Q: A phenylalanine on one of the target's helices sits in a cluster of binder side chains. The target is a tautomerase cis-CaaD-like domain-containing protein from Gammaproteobacteria, and the binder is a 94-residue minibinder.

Target: MPTYIVYHAENAFTAAEKKSLAKNIINAHTSVTGAQRLFGQVMFRELKSEDWYLAGEEIDRPFVFLFAYVRAGRDVESKHELIRELNKVLVEAASVVPERAWVSLSEIPAENLMEYGQILPNPGHESEWLAGLPQAIKEAIFANSGEVIN

Starting binder: NKIEELEKQLEQNEGDPIKLAEIIGQLMEELQKAKKEKKKKPGAEENAAEIKSIDNEKKSLSKKRLAIYKGATDDQKPIVRDIILLTLFRMSSW

Predicted structure:
């Protein structure tokens, strides 16, 4: 967590562009939230023109939709800042006008999330949660953090 | 202020990896609070240079903390690891 899903048209991005966009999405997330990047994932879903409709019509213009799933508990100002930064990142990456880069933000309670086989702690309960983790799980999480530090 | 106090404690605890990791974690959390406060104040655009400076300092501290872990003894490494993980989760969780 966070999880970002980029919906885009066929051939909207090369592999190199996807790598750059994924990095820039996570950079925007860490810059706004202060969260560490080690749990941030970005997925890409290609849509054929026949599978994507707006107002009942096939989309005939460049569009990109980003669905953002984040842990609940942010204040509204931080959420709006994140949405605006993500729109800016998409506009640059997809070469679209801001009106054609849509962002949806969904909040998920930590108790509804499982990562590394563990249900996540609510805010303020991280110490007890960490103390209850198996050492092997702590080592796995830490090994992944050593290459990606915010 | 609290940030200045923590910075002094860093110098005072050279050679104690566990204490250094604790102080760095607290310092990163205080910098995150300071960034949030600066974004809320009138003139947030004029604060952009300060916000960038905070982000750069957090990156530098994160690298320093990892180096402290790598230099710690085998007995200290699990303790330093757990301190680093706690800060990562608190800051990642919101």
């Amino acid at each position: 967590m966070p999880t970002y899903i980029v919906y885009h048209a066929e051939n909207a991005f090369t592999a190199a562009e996807k790598k750059s966009l994924a990095k820039n999405i996570i950079n925007a997330h860490t810059s706004v939230t202060g969260a560490q990047r080690l749990f941030g994932q970005v997925m890409f879903r290609e849509l054929k023109s026949e599978d994507w409709y707006l107002a009942g019509e096939e989309i005939d213009r460049p569009f990109v939709f980003l669905f953002a799933y984040v842990r609940a508990g942010r204040d509204v100002e931080s959420k709006h800042e994140l949405i605006r930064e993500l729109n800016k990142v998409l506009v640059e990456a997809a070469s679209v006008v801001p009106e054609r880069a849509w962002v949806s933000l969904s909040e998920i309670p930590a108790e509804n999330l499982m990562e590394y086989g563990q249900i996540l702690p609510n805010p303020g309960h991280e110490s007890e949660w960490l103390a209850g983790l198996p050492q092997a799980i702590k080592e796995a999480i830490f090994a992944n953090s050593g290459e990606v530090i915010n | 202020n609290k940030i200045e106090e923590l910075e002094k404690q860093l110098e005072q605890n050279e050679g104690d990896p566990i204490k250094l990791a604790e102080i760095i974690g607290q310092l990163m959390e205080e910098l995150q609070k300071a960034k949030k406060e600066k974004k809320k104040k009138p003139g947030a655009e004029e604060n952009a240079a300060e916000i960038k400076s905070i982000d750069n300092e957090k990156k530098s501290l994160s690298k320093k903390r990892l180096a402290i872990y790598k230099g710690a003894t085998d007995d200290q490494k699990p303790i330093v690891r757990d301190i680093i993980l706690l800060t990562l989760f608190r800051m990642s969780s919101w």

How do they meet?

A: Every structure and outcome here is a computed prediction, with no assay behind it. That phenylalanine is the target's Phe142. The binder's fourth helix runs past it and along the target's Lys138, Glu126 and Gln36, while its second helix reaches the target's Ser31, Asp75 and Glu81.

Q: The binder's Phe89, in helix four, lies against the target's Phe39, Glu126, Trp129, Leu130 and Ile141. Is Phe89→Tyr predicted to improve or worsen binding?

A: Improve it, so this becomes the best design so far. Tyrosine trades the target's Leu130 for Leu38 and keeps the other neighbours. This partly polar pocket probably suits a ring with a hydroxyl, though no new hydrogen bond appears.

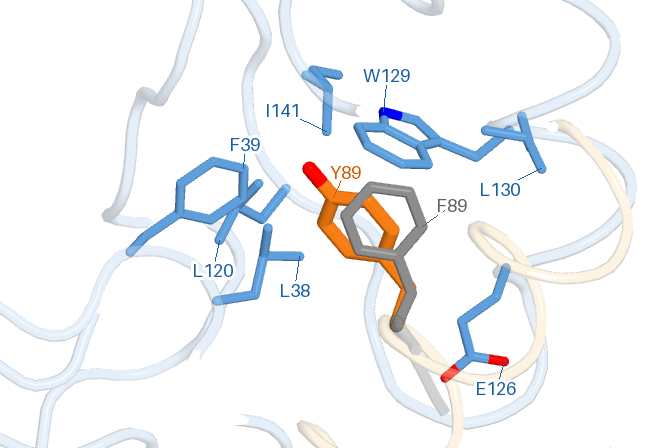
Phe89→Tyr near the target's Leu38, Glu126 and Trp129, with the old side chain gray, the new one orange and target residues blue. Here and below, any dashes link polar atoms that lie close in one sampled model; the discussion ignores those that don't recur across predictions.

Q: The binder's Arg81 forms a salt bridge with the target's Glu139, hydrogen-bonds to Gln135 and touches Lys138 and Phe142. Binder Ile84 also touches that ring. Is binding expected to be better with Arg81→His and Ile84→Glu?

A: No, far worse, and no reliable pose emerges. Histidine may be too short for the salt bridge, and glutamate puts charge against a nonpolar ring. Either could be responsible.

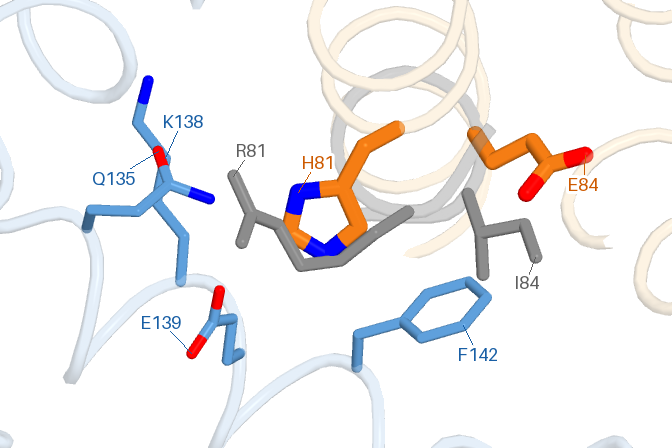
Arg81→His and Ile84→Glu with the target's Gln135, Lys138, Glu139 and Phe142.

Q: The binder's Leu85 nestles among the target's Leu130, Lys138, Ile141 and Phe142, and binder Arg90 rests against the target's Glu126. Which predicted label fits Leu85→Ile with Arg90→Asp: beneficial, detrimental or neutral?

A: Strongly detrimental. Isoleucine keeps the same neighbours, but aspartate brings negative charge close to the target's Glu126, and the pose shifts. Repulsion is plausible, though the edits are not separated.

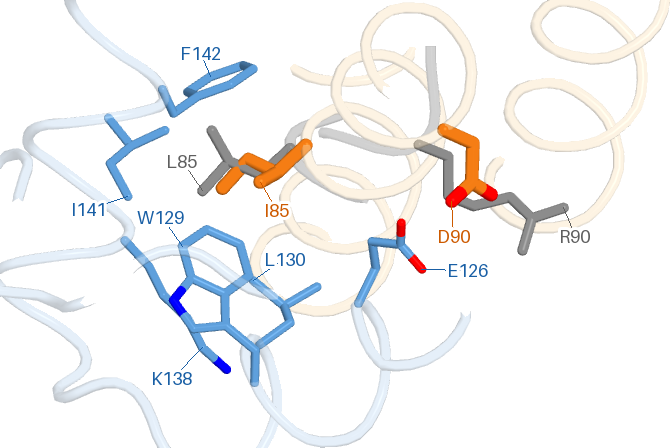
Leu85→Ile and Arg90→Asp with the target's Glu126, Leu130, Ile141 and Phe142.

Q: The binder's Gly43, in a loop, has no steady contact, while its Leu88 touches the target's Gln36 and Leu38. What is the predicted effect of Gly43→Arg with Leu88→Met?

A: Positive, and both carry forward. Methionine also reaches the target's Glu147, and the binder's Arg65 and Met91 now engage the target's Gln36. The longer, flexible chain may fit better, but the arginine could contribute despite making no steady contact.

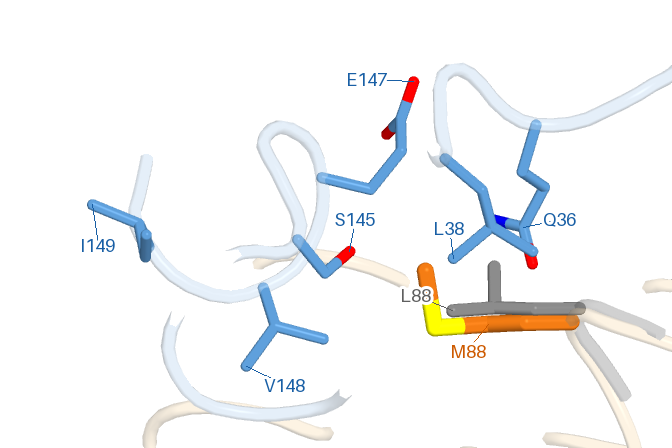
Leu88→Met with the target's Gln36, Leu38 and Glu147.

Q: In helix two, the binder's Lys39 forms a salt bridge with the target's Glu81 and hydrogen-bonds to the Val32 backbone. Does Lys39→Phe improve or worsen predicted binding?

A: It worsens it. The ring touches the target's Val32, Ser78 and Glu81, but that contact probably cannot repay the lost charge pairing.

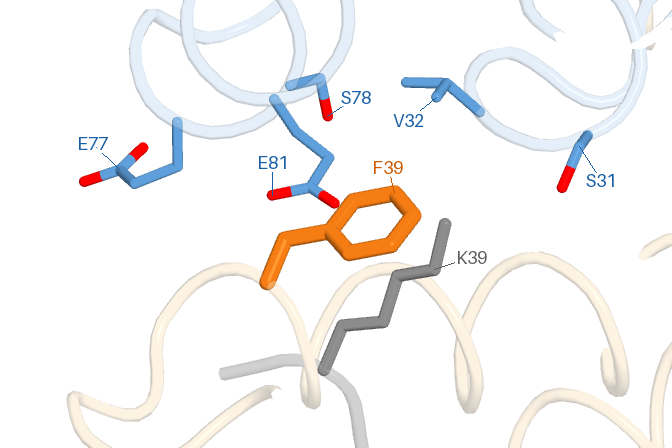
Lys39→Phe with the target's Val32, Ser78 and Glu81.

Q: The binder's Glu22 has no steady contact, and its Ser92 only grazes the target's Ala35, Gln36, Leu38, Arg71 and Arg74. Is modelled binding better with Glu22→Gln and Ser92→Gln?

A: No, about the same, so neither is kept here. Binder Gln92 hydrogen-bonds to the target's Gln36 backbone, touches Leu38 and bonds to Arg74 through its own backbone, while binder Gln22 has no steady partner. The contacts don't explain the lack of gain.

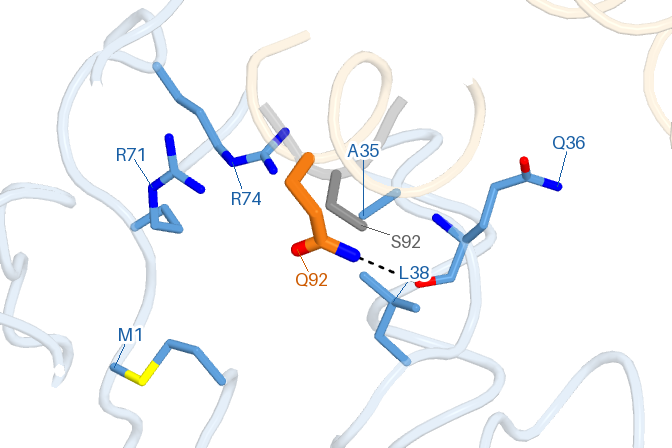
Ser92→Gln with the target's Gln36, Leu38 and Arg74.

Q: The binder's terminal Trp94 makes a backbone hydrogen bond to the target's Arg74, and its Ser92 still just brushes the target. Is Ser92→Gln with Trp94→Gln predicted to be beneficial, detrimental or neutral?

A: Beneficial, giving a new best design so far. Binder Gln92 makes the same contacts as before, and binder Gln94 keeps the backbone bond. Comparing the two variants suggests that replacing tryptophan helps, or that Glu22→Gln hid a gain, but no edit is isolated.

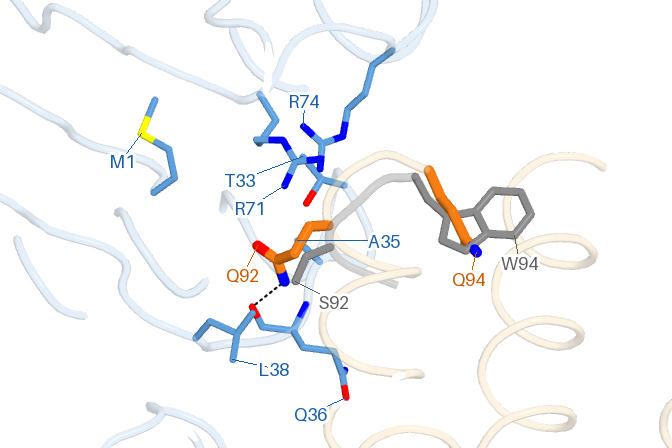
Ser92→Gln and Trp94→Gln with the target's Gln36, Leu38, Arg71 and Arg74.

Q: The binder's Met28, in helix two, skims the target's Gln36, and binder Met91, in helix four, leans on it. What is the expected effect of Met28→Leu with Met91→Leu?

A: Negative. Both leucines keep much the same contact, and the binder's Ser62 switches its hydrogen bond from the target's Glu147 to Gln36. Branched side chains may fit less well here, but the contacts give no clear cause.

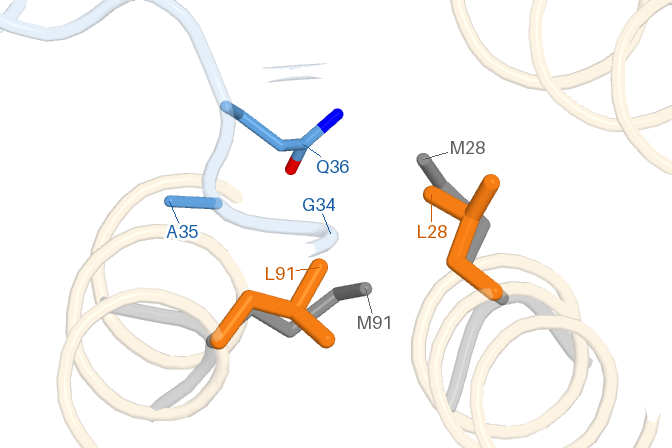
Met91→Leu and Met28→Leu with the target's Gly34, Ala35 and Gln36.

Q: The binder's Lys35 hydrogen-bonds to the target's Ser31 backbone, and binder Arg65, in helix three, to the target's Gln36. Would Lys35→Asp with Arg65→Phe improve or worsen predicted binding?

A: Worsen it greatly. Aspartate hardly reaches the target's Ser31, phenylalanine finds no steady partner, and the binder's Lys39 loses its salt bridge. Removing both long hydrogen-bond donors probably loosens this side of the interface.

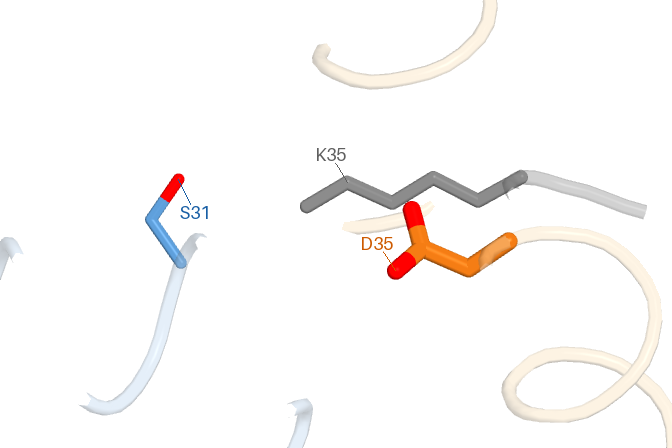
Lys35→Asp with the target's Ser31.

Q: The binder's Lys39 remains paired with the target's Glu81. Is the binder predicted to bind better with Lys39→Tyr?

A: No, far worse. Tyrosine hydrogen-bonds to the target's Val32 backbone and touches Glu77, Ser78 and Glu81, but the salt bridge is gone, and binder Gln92 loses its bond to the target's Gln36. As with phenylalanine, a ring seems a poor substitute for positive charge.

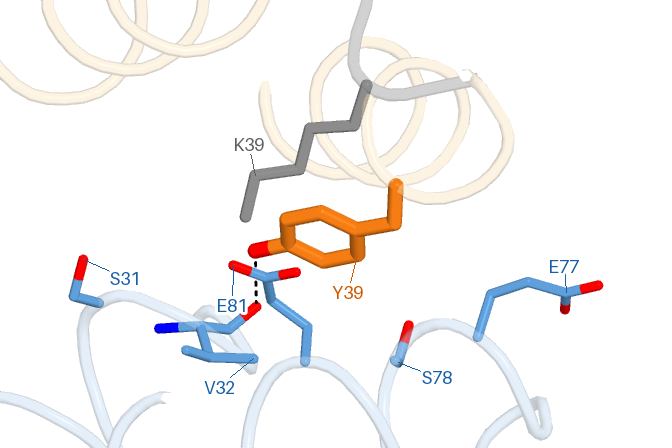
Lys39→Tyr with the target's Val32, Glu77, Ser78 and Glu81.

Q: The binder's Met91 sits against the target's Gln36. How do the predictions label Met91→Leu on its own: beneficial, detrimental or neutral?

A: Detrimental. Leucine leaves that glutamine and only grazes the target's Ala35 and Arg74. This edit could therefore account for the earlier loss alongside Met28→Leu. Methionine's unbranched chain probably follows the surface better.

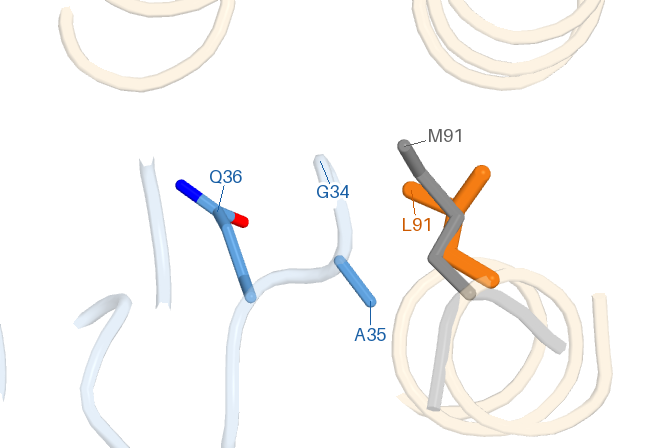
Met91→Leu with the target's Gly34, Ala35 and Gln36.

Q: The binder's Lys35 bonds to the target's Ser31 backbone, and binder Arg81 to the target's Gln135 and Glu139. What do Lys35→Leu and Arg81→Asp do to modelled binding?

A: Negative, and heavily so, with no dependable pose. Leucine's side chain cannot donate a hydrogen bond, and aspartate would likely repel the target's Glu139. The blame cannot be divided between them.

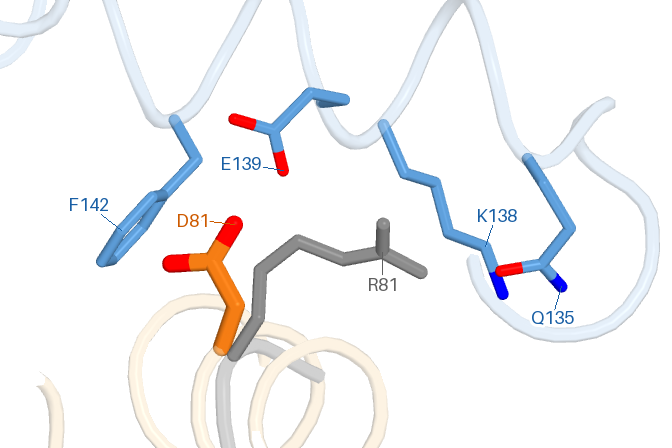
Arg81→Asp laid onto the earlier design's pose, with the target's Gln135, Lys138, Glu139 and Phe142.

Q: The binder's Lys39 and Arg81 form salt bridges with the target's Glu81 and Glu139, respectively. Are Lys39→Leu and Arg81→Gln expected to improve or worsen binding?

A: Worsen it by a wide margin. Leucine touches the target's Ser31 and Val32, and glutamine retains the Gln135 hydrogen bond and Phe142 contact. Both salt bridges vanish, however, which suggests that neutral contacts cannot stand in for the pair.

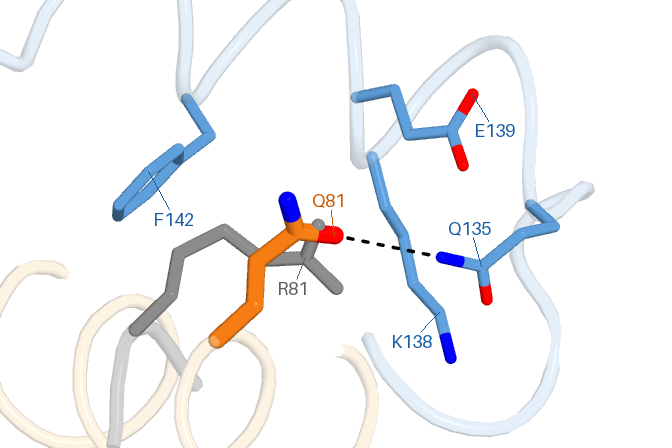
Arg81→Gln with the target's Gln135, Lys138, Glu139 and Phe142.

Q: With the binder's Met91 resting on the target's Gln36, does Met91→Tyr give better predicted binding?

A: No, much worse. Tyrosine lies against the target's Gly34 instead, and the binder's Gln92 and Gln94 lose hydrogen bonds to the target's Gln36 and Arg74, respectively. The rigid ring may displace the binder's tail, which again points to a need for flexibility.

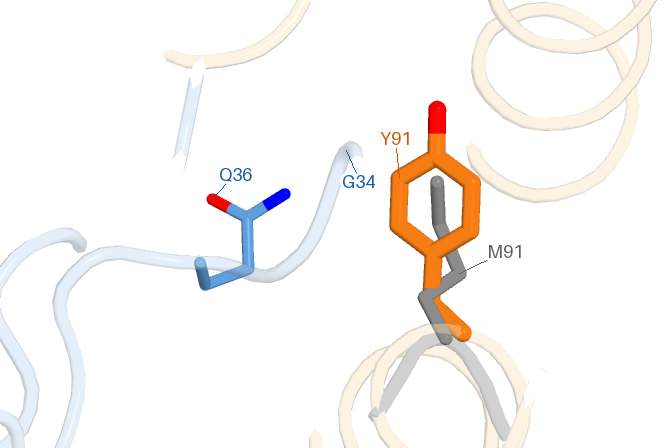
Met91→Tyr with the target's Gly34 and Gln36.

Q: The binder's Arg65 hydrogen-bonds to the target's Gln36. Binder Gln92 bonds to that residue's backbone and also contacts the target's Leu38 and Arg74. What is the predicted label for Arg65→Lys with Gln92→Phe?

A: Strongly detrimental. Lysine makes no steady contact. Phenylalanine touches the target's Ala35, Leu38 and Arg71 and keeps the backbone bond to Arg74. Both hydrogen bonds to the target's Gln36 disappear, a likely cost, though neither edit is isolated.

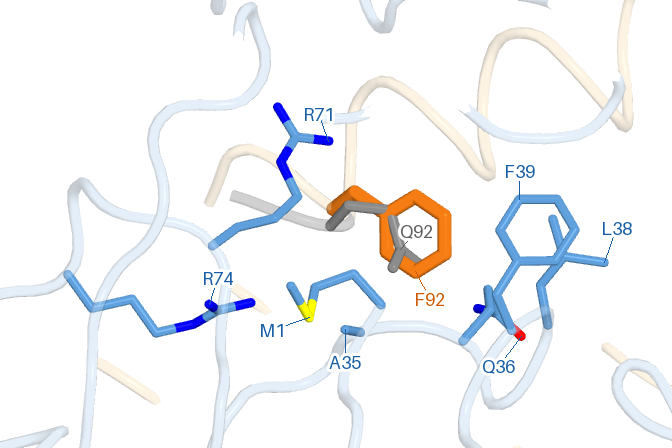
Gln92→Phe with the target's Ala35, Gln36, Leu38, Arg71 and Arg74.

Q: The binder's Ile84 lies against the target's Phe142, and binder Arg65 bonds to the target's Gln36. What is the computed effect of Arg65→Asn with Ile84→Arg?

A: Very negative, and no credible pose forms. Asparagine is probably too short to reach, while arginine replaces a nonpolar contact with a charge near the target's Lys138. Either or both may matter.

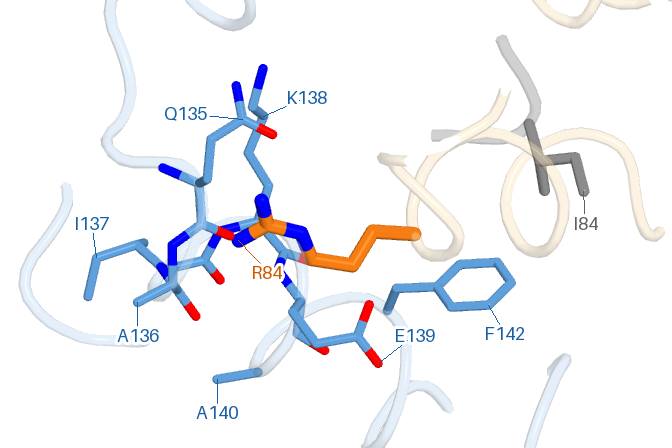
Ile84→Arg laid onto the earlier design's pose, with the target's Lys138, Glu139 and Phe142.

Q: The binder's Asp82, in helix four, forms a salt bridge with the target's Lys138. Does the model have Asp82→Ala improving or worsening binding?

A: Worsening it sharply, to the point that the binder has no convincing pose. Since this is the only edit, the charge pair looks like an anchor. It may also offset the like charges of the binder's Arg81 and the target's Lys138.

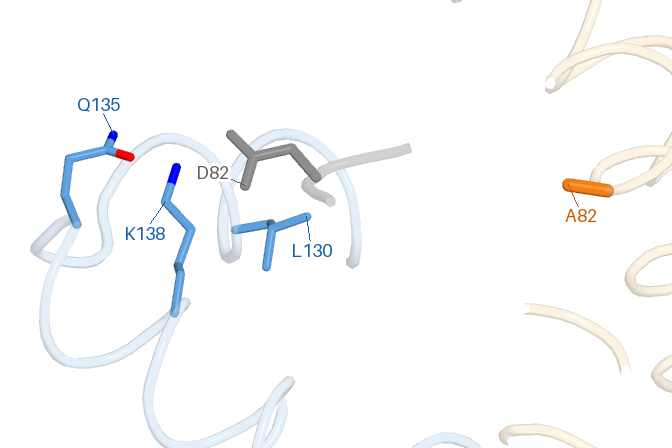
Asp82→Ala laid onto the earlier design's pose, with the target's Leu130, Gln135 and Lys138.

Q: The binder's Arg65 donates its hydrogen bond to the target's Gln36. Is binding expected to be better with Arg65→Leu?

A: No, worse. Leucine has no steady contact, and the binder's Ser62 and Met88 lose touch with the target's Glu147. No replacement tried here shows that bond, which suggests arginine's reach and hydrogen-bonding tip both count.

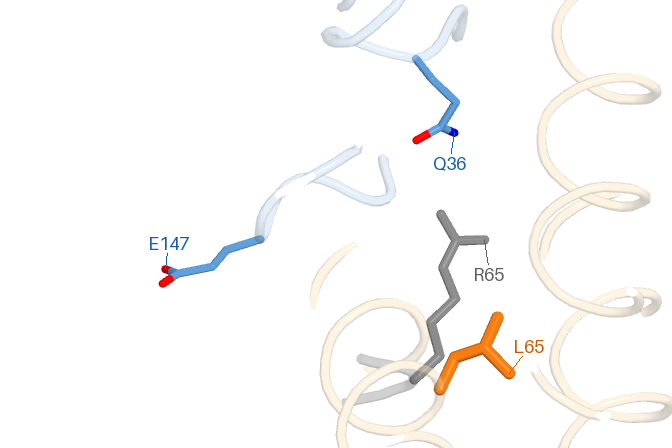
Arg65→Leu with the target's Gln36 and Glu147.

Q: Which design is the best overall?

A: The one carrying Phe89→Tyr, Gly43→Arg, Leu88→Met, Ser92→Gln and Trp94→Gln. Its predicted binding is far better than the starting design's, and its interface is modelled with confidence.

Final binder: NKIEELEKQLEQNEGDPIKLAEIIGQLMEELQKAKKEKKKKPRAEENAAEIKSIDNEKKSLSKKRLAIYKGATDDQKPIVRDIILLTMYRMQSQ

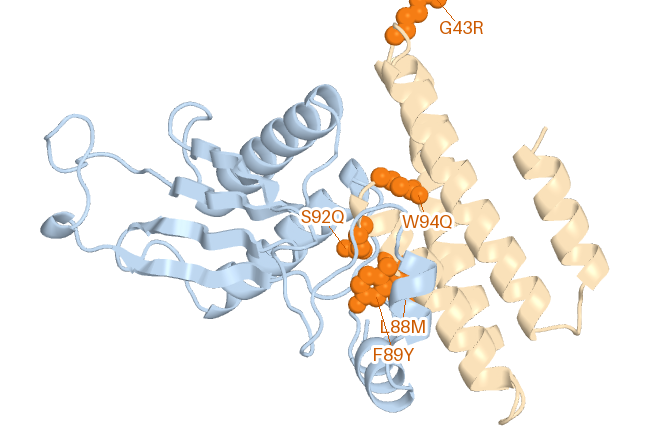
The whole final complex, with the target pale blue, the binder pale orange and the side chains that differ from the start as orange spheres.

Q: What does this target want from a binder?

A: The predictions favor a nonpolar centre on helix four, bordered by matched charges. The binder's Ile84 and Leu85 cover the target's Phe142, and tyrosine is preferred to phenylalanine at binder position 89, beside the target's Leu38 and Trp129.

Single edits support an acid at binder position 82, facing the target's Lys138, and a positive side chain at binder position 39, facing the target's Glu81. Paired edits suggest, less firmly, keeping the binder's Arg81, Lys35 and Arg90.

Around the target's Gln36, the predictions favor long, flexible side chains. The binder's Arg65 and Met91 have direct support, while its Met88, Gln92 and Gln94 come from combined edits.

They argue against rings at binder positions 39 and 91, leucine at 65 or 91, and removing the acid at 82. Charge at binder position 84, and acids facing the target's Glu126 or Glu139, also look best avoided, though those appear only in pairs.